# Minibinder design against a Desulfuromonadales GTPase-activating protein

The target is a GTPase-activating protein from Desulfuromonadales, or possibly one domain of it. Its binding site pairs a largely hydrophobic helical surface with an adjoining β-strand.

Target sequence: MAFKKILGRLVESVPGAKGAILADWEGESVDQVARMDDYELKVIGAHKGVILANLRDVVRRLEGSDLKEIVVTSAGMQIIIMPVTPEYFLVLTLDRSDALGRALFEARRCVVSLRDEIL

Starting binder, 65 residues: MTIKEQVEELKKELAKKFKNYSLEIESDNGVEVSDELMLAALKFMLDIFDISKEDEARLRIKIEK

Folding the sequences together gives this model.
């Protein structure tokens, strides 16, 4: 339940947030909080883990670099993806808005809390 | 087919699919974006937007050391 509480605080703190998911790099959801259909959130977030893992592997070959964050923007939605540990990543979905800066700030705080819970 | 040729092919595919698209890769330490990294990023972009008939698609990737 600790993950749901941490993810819930993220969703509550970000204007327009539709859901947050903690997923592994093999495409499995560890936990999630959704203001949208749960399966649809998994499709957006966790199920992308395989192709995201390939991107991270390529990045990590660049002299010990690692992926810091990804922002996906469409006409109606934004998706923020952040590594949490070598095994897990956070996905935050939100309506497209001027609040991206706030969303990034809160997501980074969420990553710290999730790390503390996992490690 | 070379990695550079694959990159150019995927860029053409993106241009056909979206009226406007952008892909931005940022590094804290000025690491050069290789053709391999660009290819991986373009593949990710096409996958994440695979259900979309949207006029706009933007992807920003940040890398750190």
């Amino acid at each position: 339940m600790a993950f749901k509480k941490i993810l819930g605080r993220l969703v509550e703190s970000v204007p327009g947030a539709k859901g947050a998911i903690l997923a592994d790099w093999e495409g499995e959801s560890v936990d999630q909080v959704a203001r949208m259909d749960d399966y649809e959130l998994k499709v957006i977030g966790a199920h992308k883990g395989v192709i995201l893992a390939n991107l991270r592997d390529v990045v990590r070959r660049l002299e010990g670099s690692d992926l810091k964050e990804i922002v996906v923007t469409s006409a109606g939605m934004q998706i923020i993806i952040m590594p949490v540990t070598p095994e897990y990543f956070l996905v935050l979905t939100l309506d497209r808005s001027d609040a991206l800066g706030r969303a990034l700030f809160e997501a980074r705080r969420c990553v710290v809390s999730l790390r503390d819970e996992i490690l | 087919m070379t990695i550079k040729e694959q990159v150019e092919e995927l860029k053409k595919e993106l241009a056909k699919k979206f009226k406007n698209y952008s892909l931005e890769i940022e590094s804290d330490n000025g690491v050069e974006v290789s053709d391999e990294l660009m290819l991986a990023a373009l593949k990710f972009m096409l996958d994440i937007f695979d259900i979309s008939k949207e006029d706009e698609a933007r992807l920003r990737i940040k890398i750190e050391k």

All structures and binding outcomes here are model predictions, not experimental measurements.

In the starting design, the binder's helix 2 lies against target I51, L52, L55 and V58, while its strand 2 makes backbone hydrogen bonds along target D66 to T73. Each mutant is built from the running best and compared with it. Substitutions always refer to the binder.

## Helix 2 and strand 2

K43E + D47F + A57L + E64V outperforms the starting design in silico and becomes the running best. On helix 2, D47F trades a salt bridge to target K48 for an aromatic ring against target H47, K48 and I51. On strand 2, V64 keeps the backbone hydrogen bond to target D66. Binder E43 and L57 only graze the target. Added nonpolar contact may explain the gain, but no substitution is isolated.

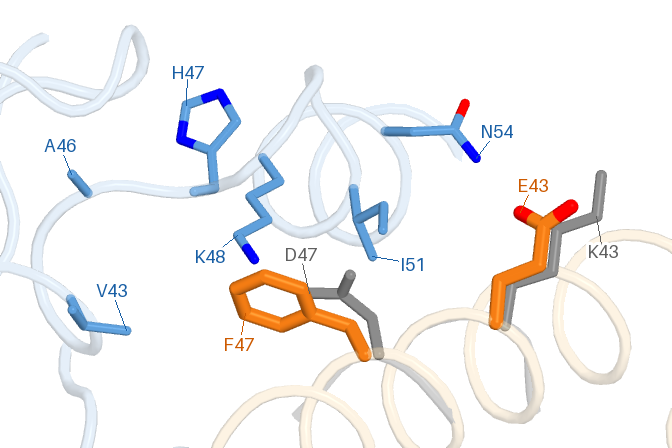
D47F and K43E, with old side chains in gray, new ones in orange, and target residues including H47, K48, I51 and N54 in blue. Only one of the repeated predictions is pictured each time, with dashes for its possible hydrogen bonds; a bond that most other predictions lack is treated as absent in the text.

With F18G + M38I + L59V the modelled interface improves, and this mutant becomes the running best, retaining the earlier substitutions. Binder positions 18 and 38 make no steady target contact. On strand 2, V59 settles against target V72, which the leucine only brushed, and binder F44 adds target I70 and I81. A β-branched valine suits a strand and may let the surfaces fit more closely.

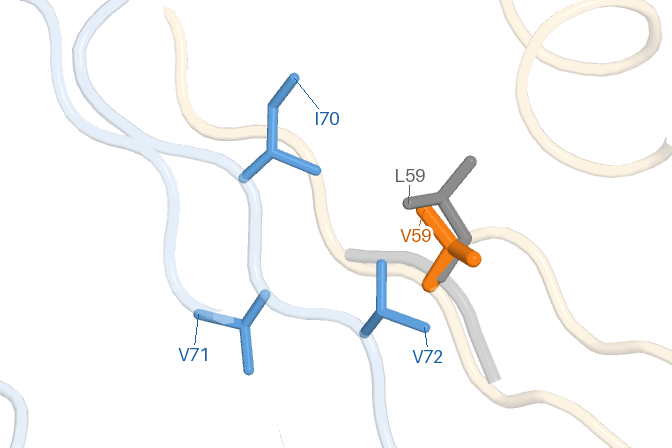
L59V beside target I70, V71 and V72.

## The middle of helix 2

A40F + E43K + I51L + I61V ranks lower. Binder F40 adds contact with target N54, but binder L51 loses target E40 and binder V61 loses target L55. The ring may be too bulky where the helices meet, or the shorter side chain at 61 may leave a gap.

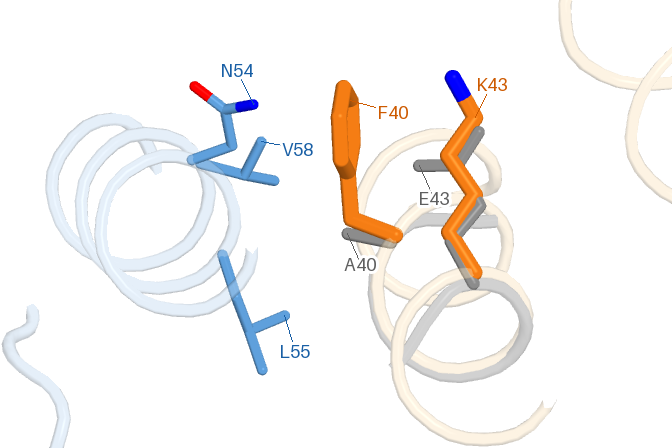
A40F and E43K near target N54, L55 and V58.

E32F + E36Q + R58E underperforms in silico. The neutral glutamine at binder 36 gives up the salt bridge to target R61. Binder E58 keeps its backbone hydrogen bond to target T73 but no longer rests against that residue, and F32 merely skims target L62. The lost charge pair is one plausible cost.

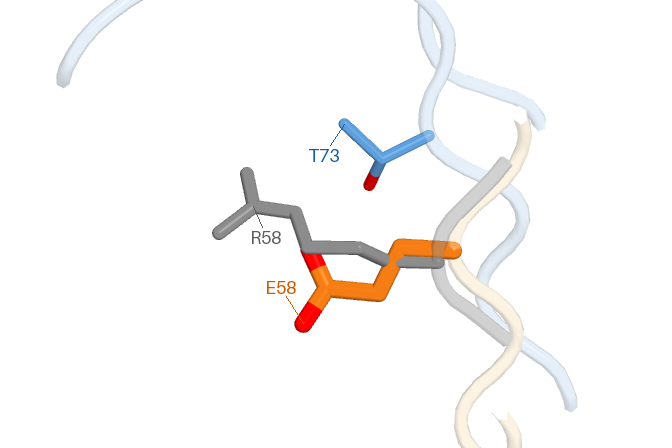
R58E next to target T73.

The modelled interface deteriorates sharply with F44K + F47L + R58A + I63Q. The binder adopts a different pose, with its residue 58 hydrogen-bonding to target V71 instead of T73. Binder F44 sat in a pocket of target I51, L52, L55, I70, V72 and I81, whereas K44 lies by target N54 and V58. Burying a charge in that pocket would be costly, which may drive the rearrangement. Binder L47 and Q63 retain only glancing contacts.

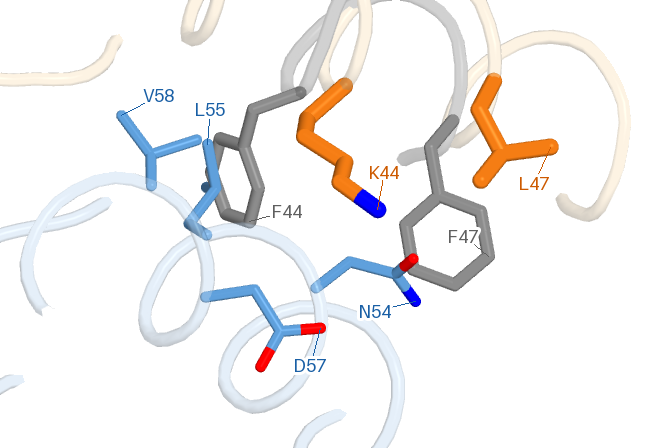
F44K and F47L near target N54, L55 and V58, with the old binder laid onto the new pose.

E36K + A40N + E56K + L57E ranks far lower. Binder K36 cannot form the salt bridge to target R61, and N40 puts a polar amide against target L55. Binder E57 exchanges nonpolar contact with target V72 for a hydrogen bond to target S74, while position 56 stays peripheral. Charge reversal and polarity at the helix contact probably both hurt.

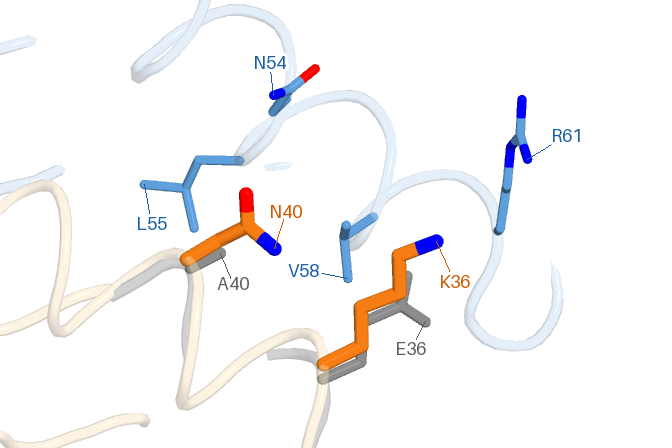
A40N and E36K facing target N54, L55, V58 and R61.

L14M + F44L + S52T leaves the ranking essentially unchanged, so the running best stands. Binder L44 still reaches target I51, L52 and I70, though not L55, V72 or I81. Binder T52 touches target M77 as the serine did, and position 14 is off the interface. The pocket appears to accept a smaller hydrophobic residue.

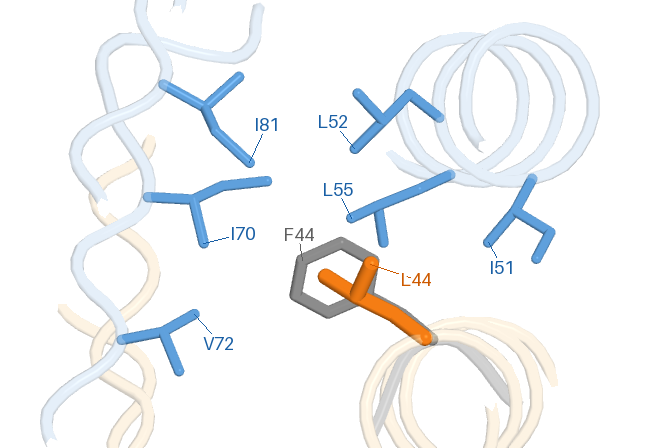
F44L among target I51, L52, L55, I70, V72 and I81.

## Strand 2 and the C-terminus

V59I + I61Y + I63K + K65R underperforms by a wide margin in silico. Binder I59 keeps target V72, but Y61 loses target L55, and K63 leaves target V59 to hydrogen-bond with target S65, as R65 also does. The salt bridge from binder E36 disappears too. Positions 61 and 63 face hydrophobic target residues, so a bulky phenol and a charge probably fit poorly.

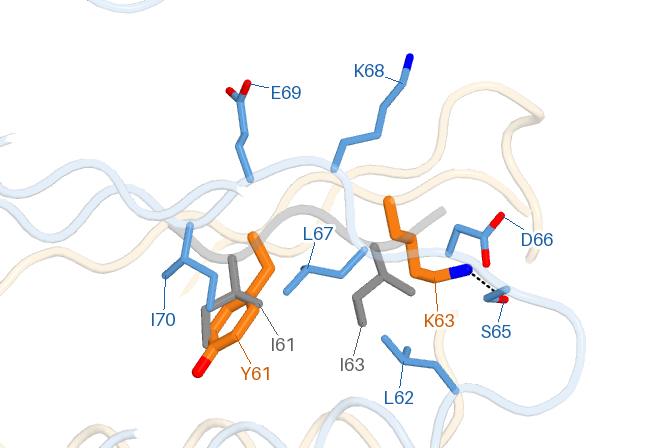
I61Y and I63K along target L62 and S65 to I70.

K11I + S52T + L57I + R58T ranks about level and is not kept. Binder T52 and I57 preserve contacts with target M77 and V72, and position 11 is away from the target. Binder T58 retains the backbone hydrogen bond to target T73, suggesting that the arginine side chain is dispensable.

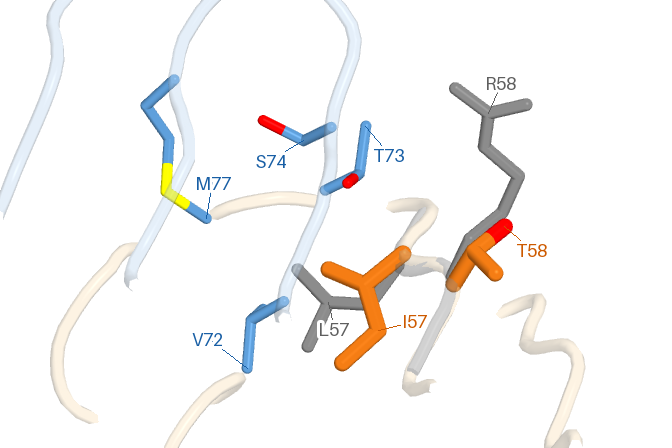
L57I and R58T near target V72, T73, S74 and M77.

I51F + E54H + V59F + K62I makes the modelled interface deteriorate, despite some new contacts. Binder F51 adds target Y39, H54 hydrogen-bonds to target S74, and I62 removes a positive charge near target R108. However, binder L57 loses target V72 and binder R60 loses its salt bridge to target E69. The larger F59, still against target V72, may disturb its strand neighbours.

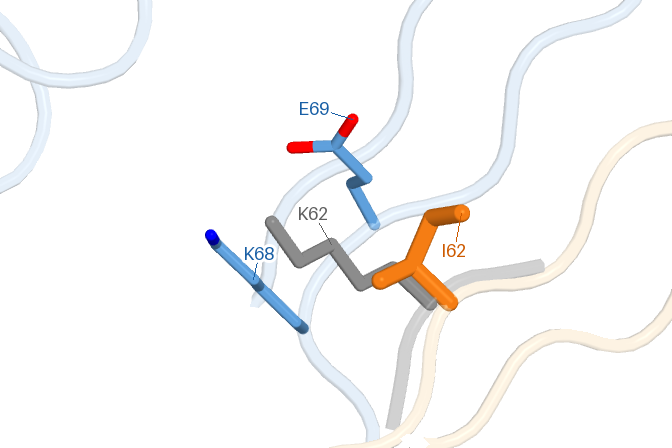
K62I beside target K68 and E69.

The ranking holds steady for L46Q + S52T + K65R, which is not carried forward. Binder position 46 has no steady target contact, and T52 again meets target M77. The terminal R65 only brushes the target loop where the lysine rested on G64, so that contact seems to matter little.

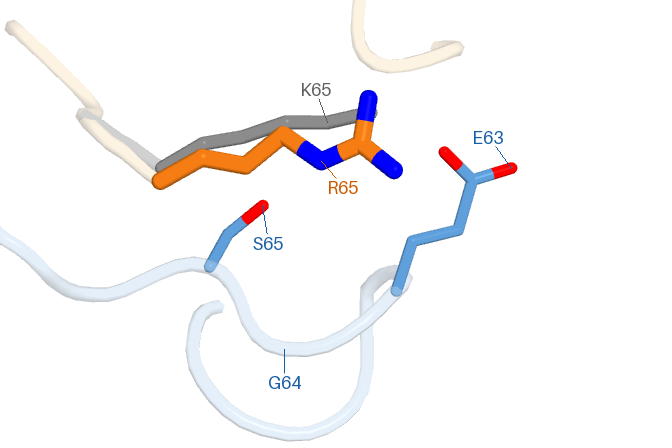
K65R by target E63, G64 and S65.

F47L + R60M + I61R + K65R ranks far lower. The model cannot place the binder with confidence, so only the old contacts offer clues. R60M removes the charge that paired with target E69, F47L removes the ring against target H47, and I61R puts a charge where isoleucine met target L55 and I70. That last substitution seems the likeliest problem.

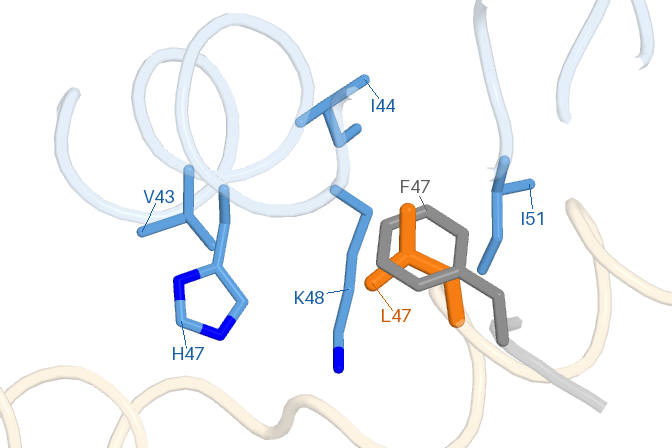
F47L with target V43, I44, H47, K48 and I51.

## The hydrophobic pocket and its rim

F44L + L57A + R58K + V64K underperforms in silico. Binder L44 again fills only part of the pocket, and A57 is too short to reach target V72. Binder K58 and K64 keep their backbone hydrogen bonds, but K64 lies against target K68. Since F44L was tolerated earlier, the cost may come from shrinking positions 44 and 57 together, or from the adjacent positive charges.

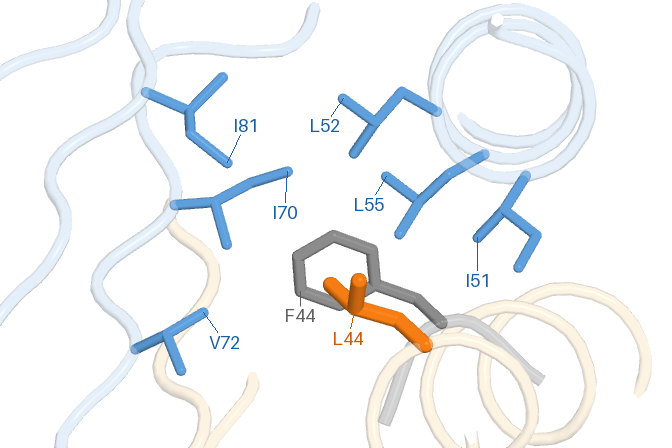
F44L in the pocket of target I51, L52, L55, I70, V72 and I81.

F44Y + F47Y + L57H also ranks lower. Binder Y44 shifts toward target K48 and away from target L55, I70 and I81, perhaps because its hydroxyl is hard to bury. Binder Y47 and H57 gain hydrogen bonds to target H47 and S74, but lose nonpolar contact with target V43 and V72, respectively.

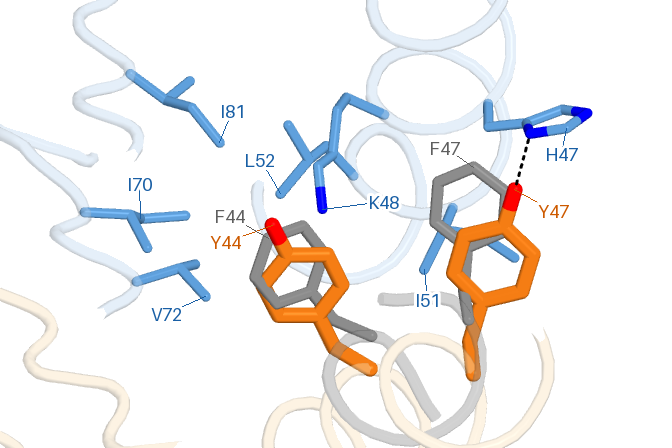
F44Y and F47Y near target H47, K48, I51, L52 and V72.

With F47D + I51D + K53N + V64E, the modelled interface is about as good as before, and the running best stays. Binder D47 and D51 both form salt bridges to target K48, E64 forms one to target K68, and position 53 makes no steady contact. Charge pairing apparently offsets the lost hydrophobic contact. This mutant reverses D47F and E64V, so neither is essential in this setting.

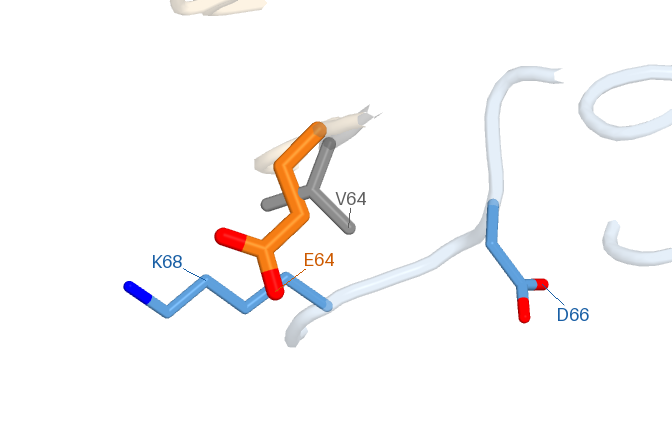
V64E beside target D66 and K68.

A40P + V59R + K65R ranks far lower. No reliable binding arrangement emerges. Proline is likely to distort helix 2 where the alanine met target L55 and V58, and arginine replaces a valine lying against target V72. Either could be responsible, whereas K65R has been tolerated before.

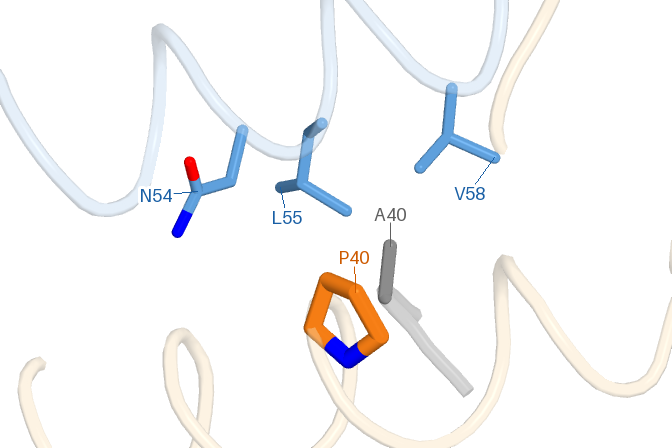
A40P near target N54, L55 and V58.

## The edges of the interface

The modelled interface deteriorates with L37K + R60K + V64T. Binder K37 moves from target V58 to target V59 and L62, bringing a charge to a nonpolar patch. Binder K60 keeps its backbone hydrogen bond to target V71 but loses the salt bridge to target E69. Binder T64 preserves the valine's contacts, which points toward the other substitutions.

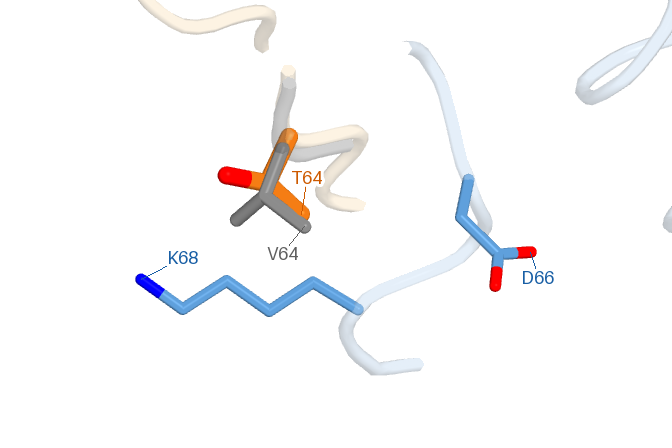
V64T beside target D66 and K68.

I3T + L37V + M45A performs on a par with the running best in silico and is not kept. Binder positions 3 and 45 are off the interface, and V37 touches target V58, V59 and L62. The salt bridge from binder E36 to target R61 is lost without an overall penalty, so it seems not to be indispensable.

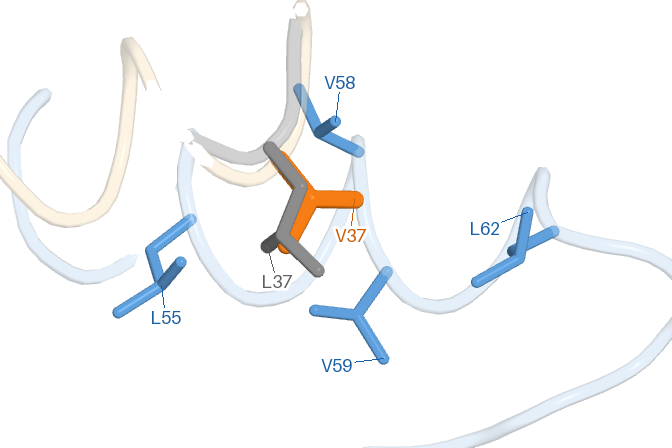
L37V near target L55, V58, V59 and L62.

E43A + I51L + R60Y + K62R ranks lower. Binder Y60 lies against target V71 but cannot form the salt bridge to target E69, and binder L51 loses target E40 and I44. Binder A43 remains marginal, and R62 keeps a positive charge near target R108. The losses at 51 and 60 are plausible causes, though neither is isolated.

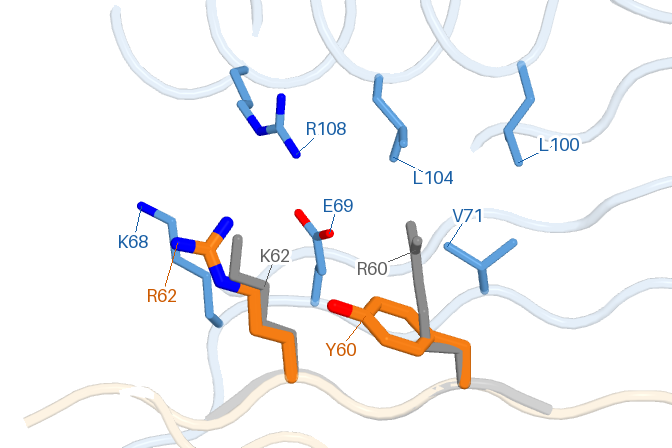
K62R and R60Y near target K68, E69, V71 and R108.

## The whole interface

The overall best is the second mutant, carrying F18G + M38I + K43E + D47F + A57L + L59V + E64V. It ranks far higher than the starting design, and its predicted interface is confident.

Final sequence: MTIKEQVEELKKELAKKGKNYSLEIESDNGVEVSDELILAALEFMLFIFDISKEDELRVRIKIVK

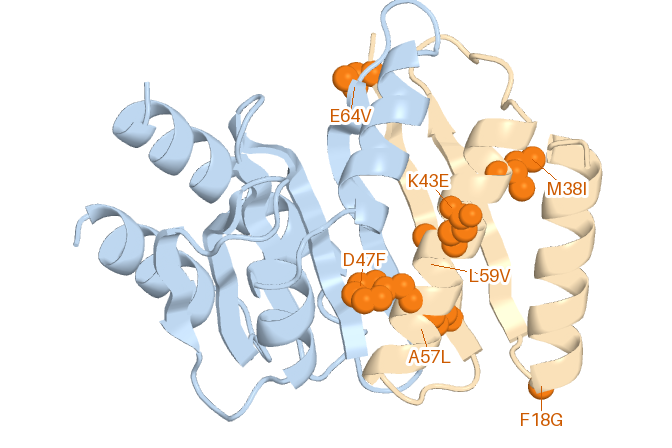
The final complex, with the target in pale blue, the binder in pale orange, and side chains that differ from the start as orange spheres.

The predictions favor a binder that pairs a strand with target D66 to T73 and lays a hydrophobic helix face beside it. Binder position 44 fills the central pocket, with phenylalanine reaching most of it and leucine tolerated. Around it, the favored residues are alanine at 40, leucine or valine at 37, leucine or isoleucine at 57, valine at 59, and isoleucine at 61 and 63.

At the rim, binder positions 47 and 51 can be hydrophobic or, together, acidic partners for target K48. Position 64 accepts valine or glutamate. Arginine at 60 is worth keeping, since every mutant that loses its salt bridge to target E69 ranks lower. Glutamate at 36 suits target R61, although that bridge can lapse.

The predictions disfavor charged or polar side chains at the hydrophobic positions 37, 44, 61 and 63, bulky residues at 40 and 59, and proline within helix 2. These lessons are inferred from combined substitutions, and they suggest that extra hydrogen bonds at the margins do not make up for a poorer fit in the centre.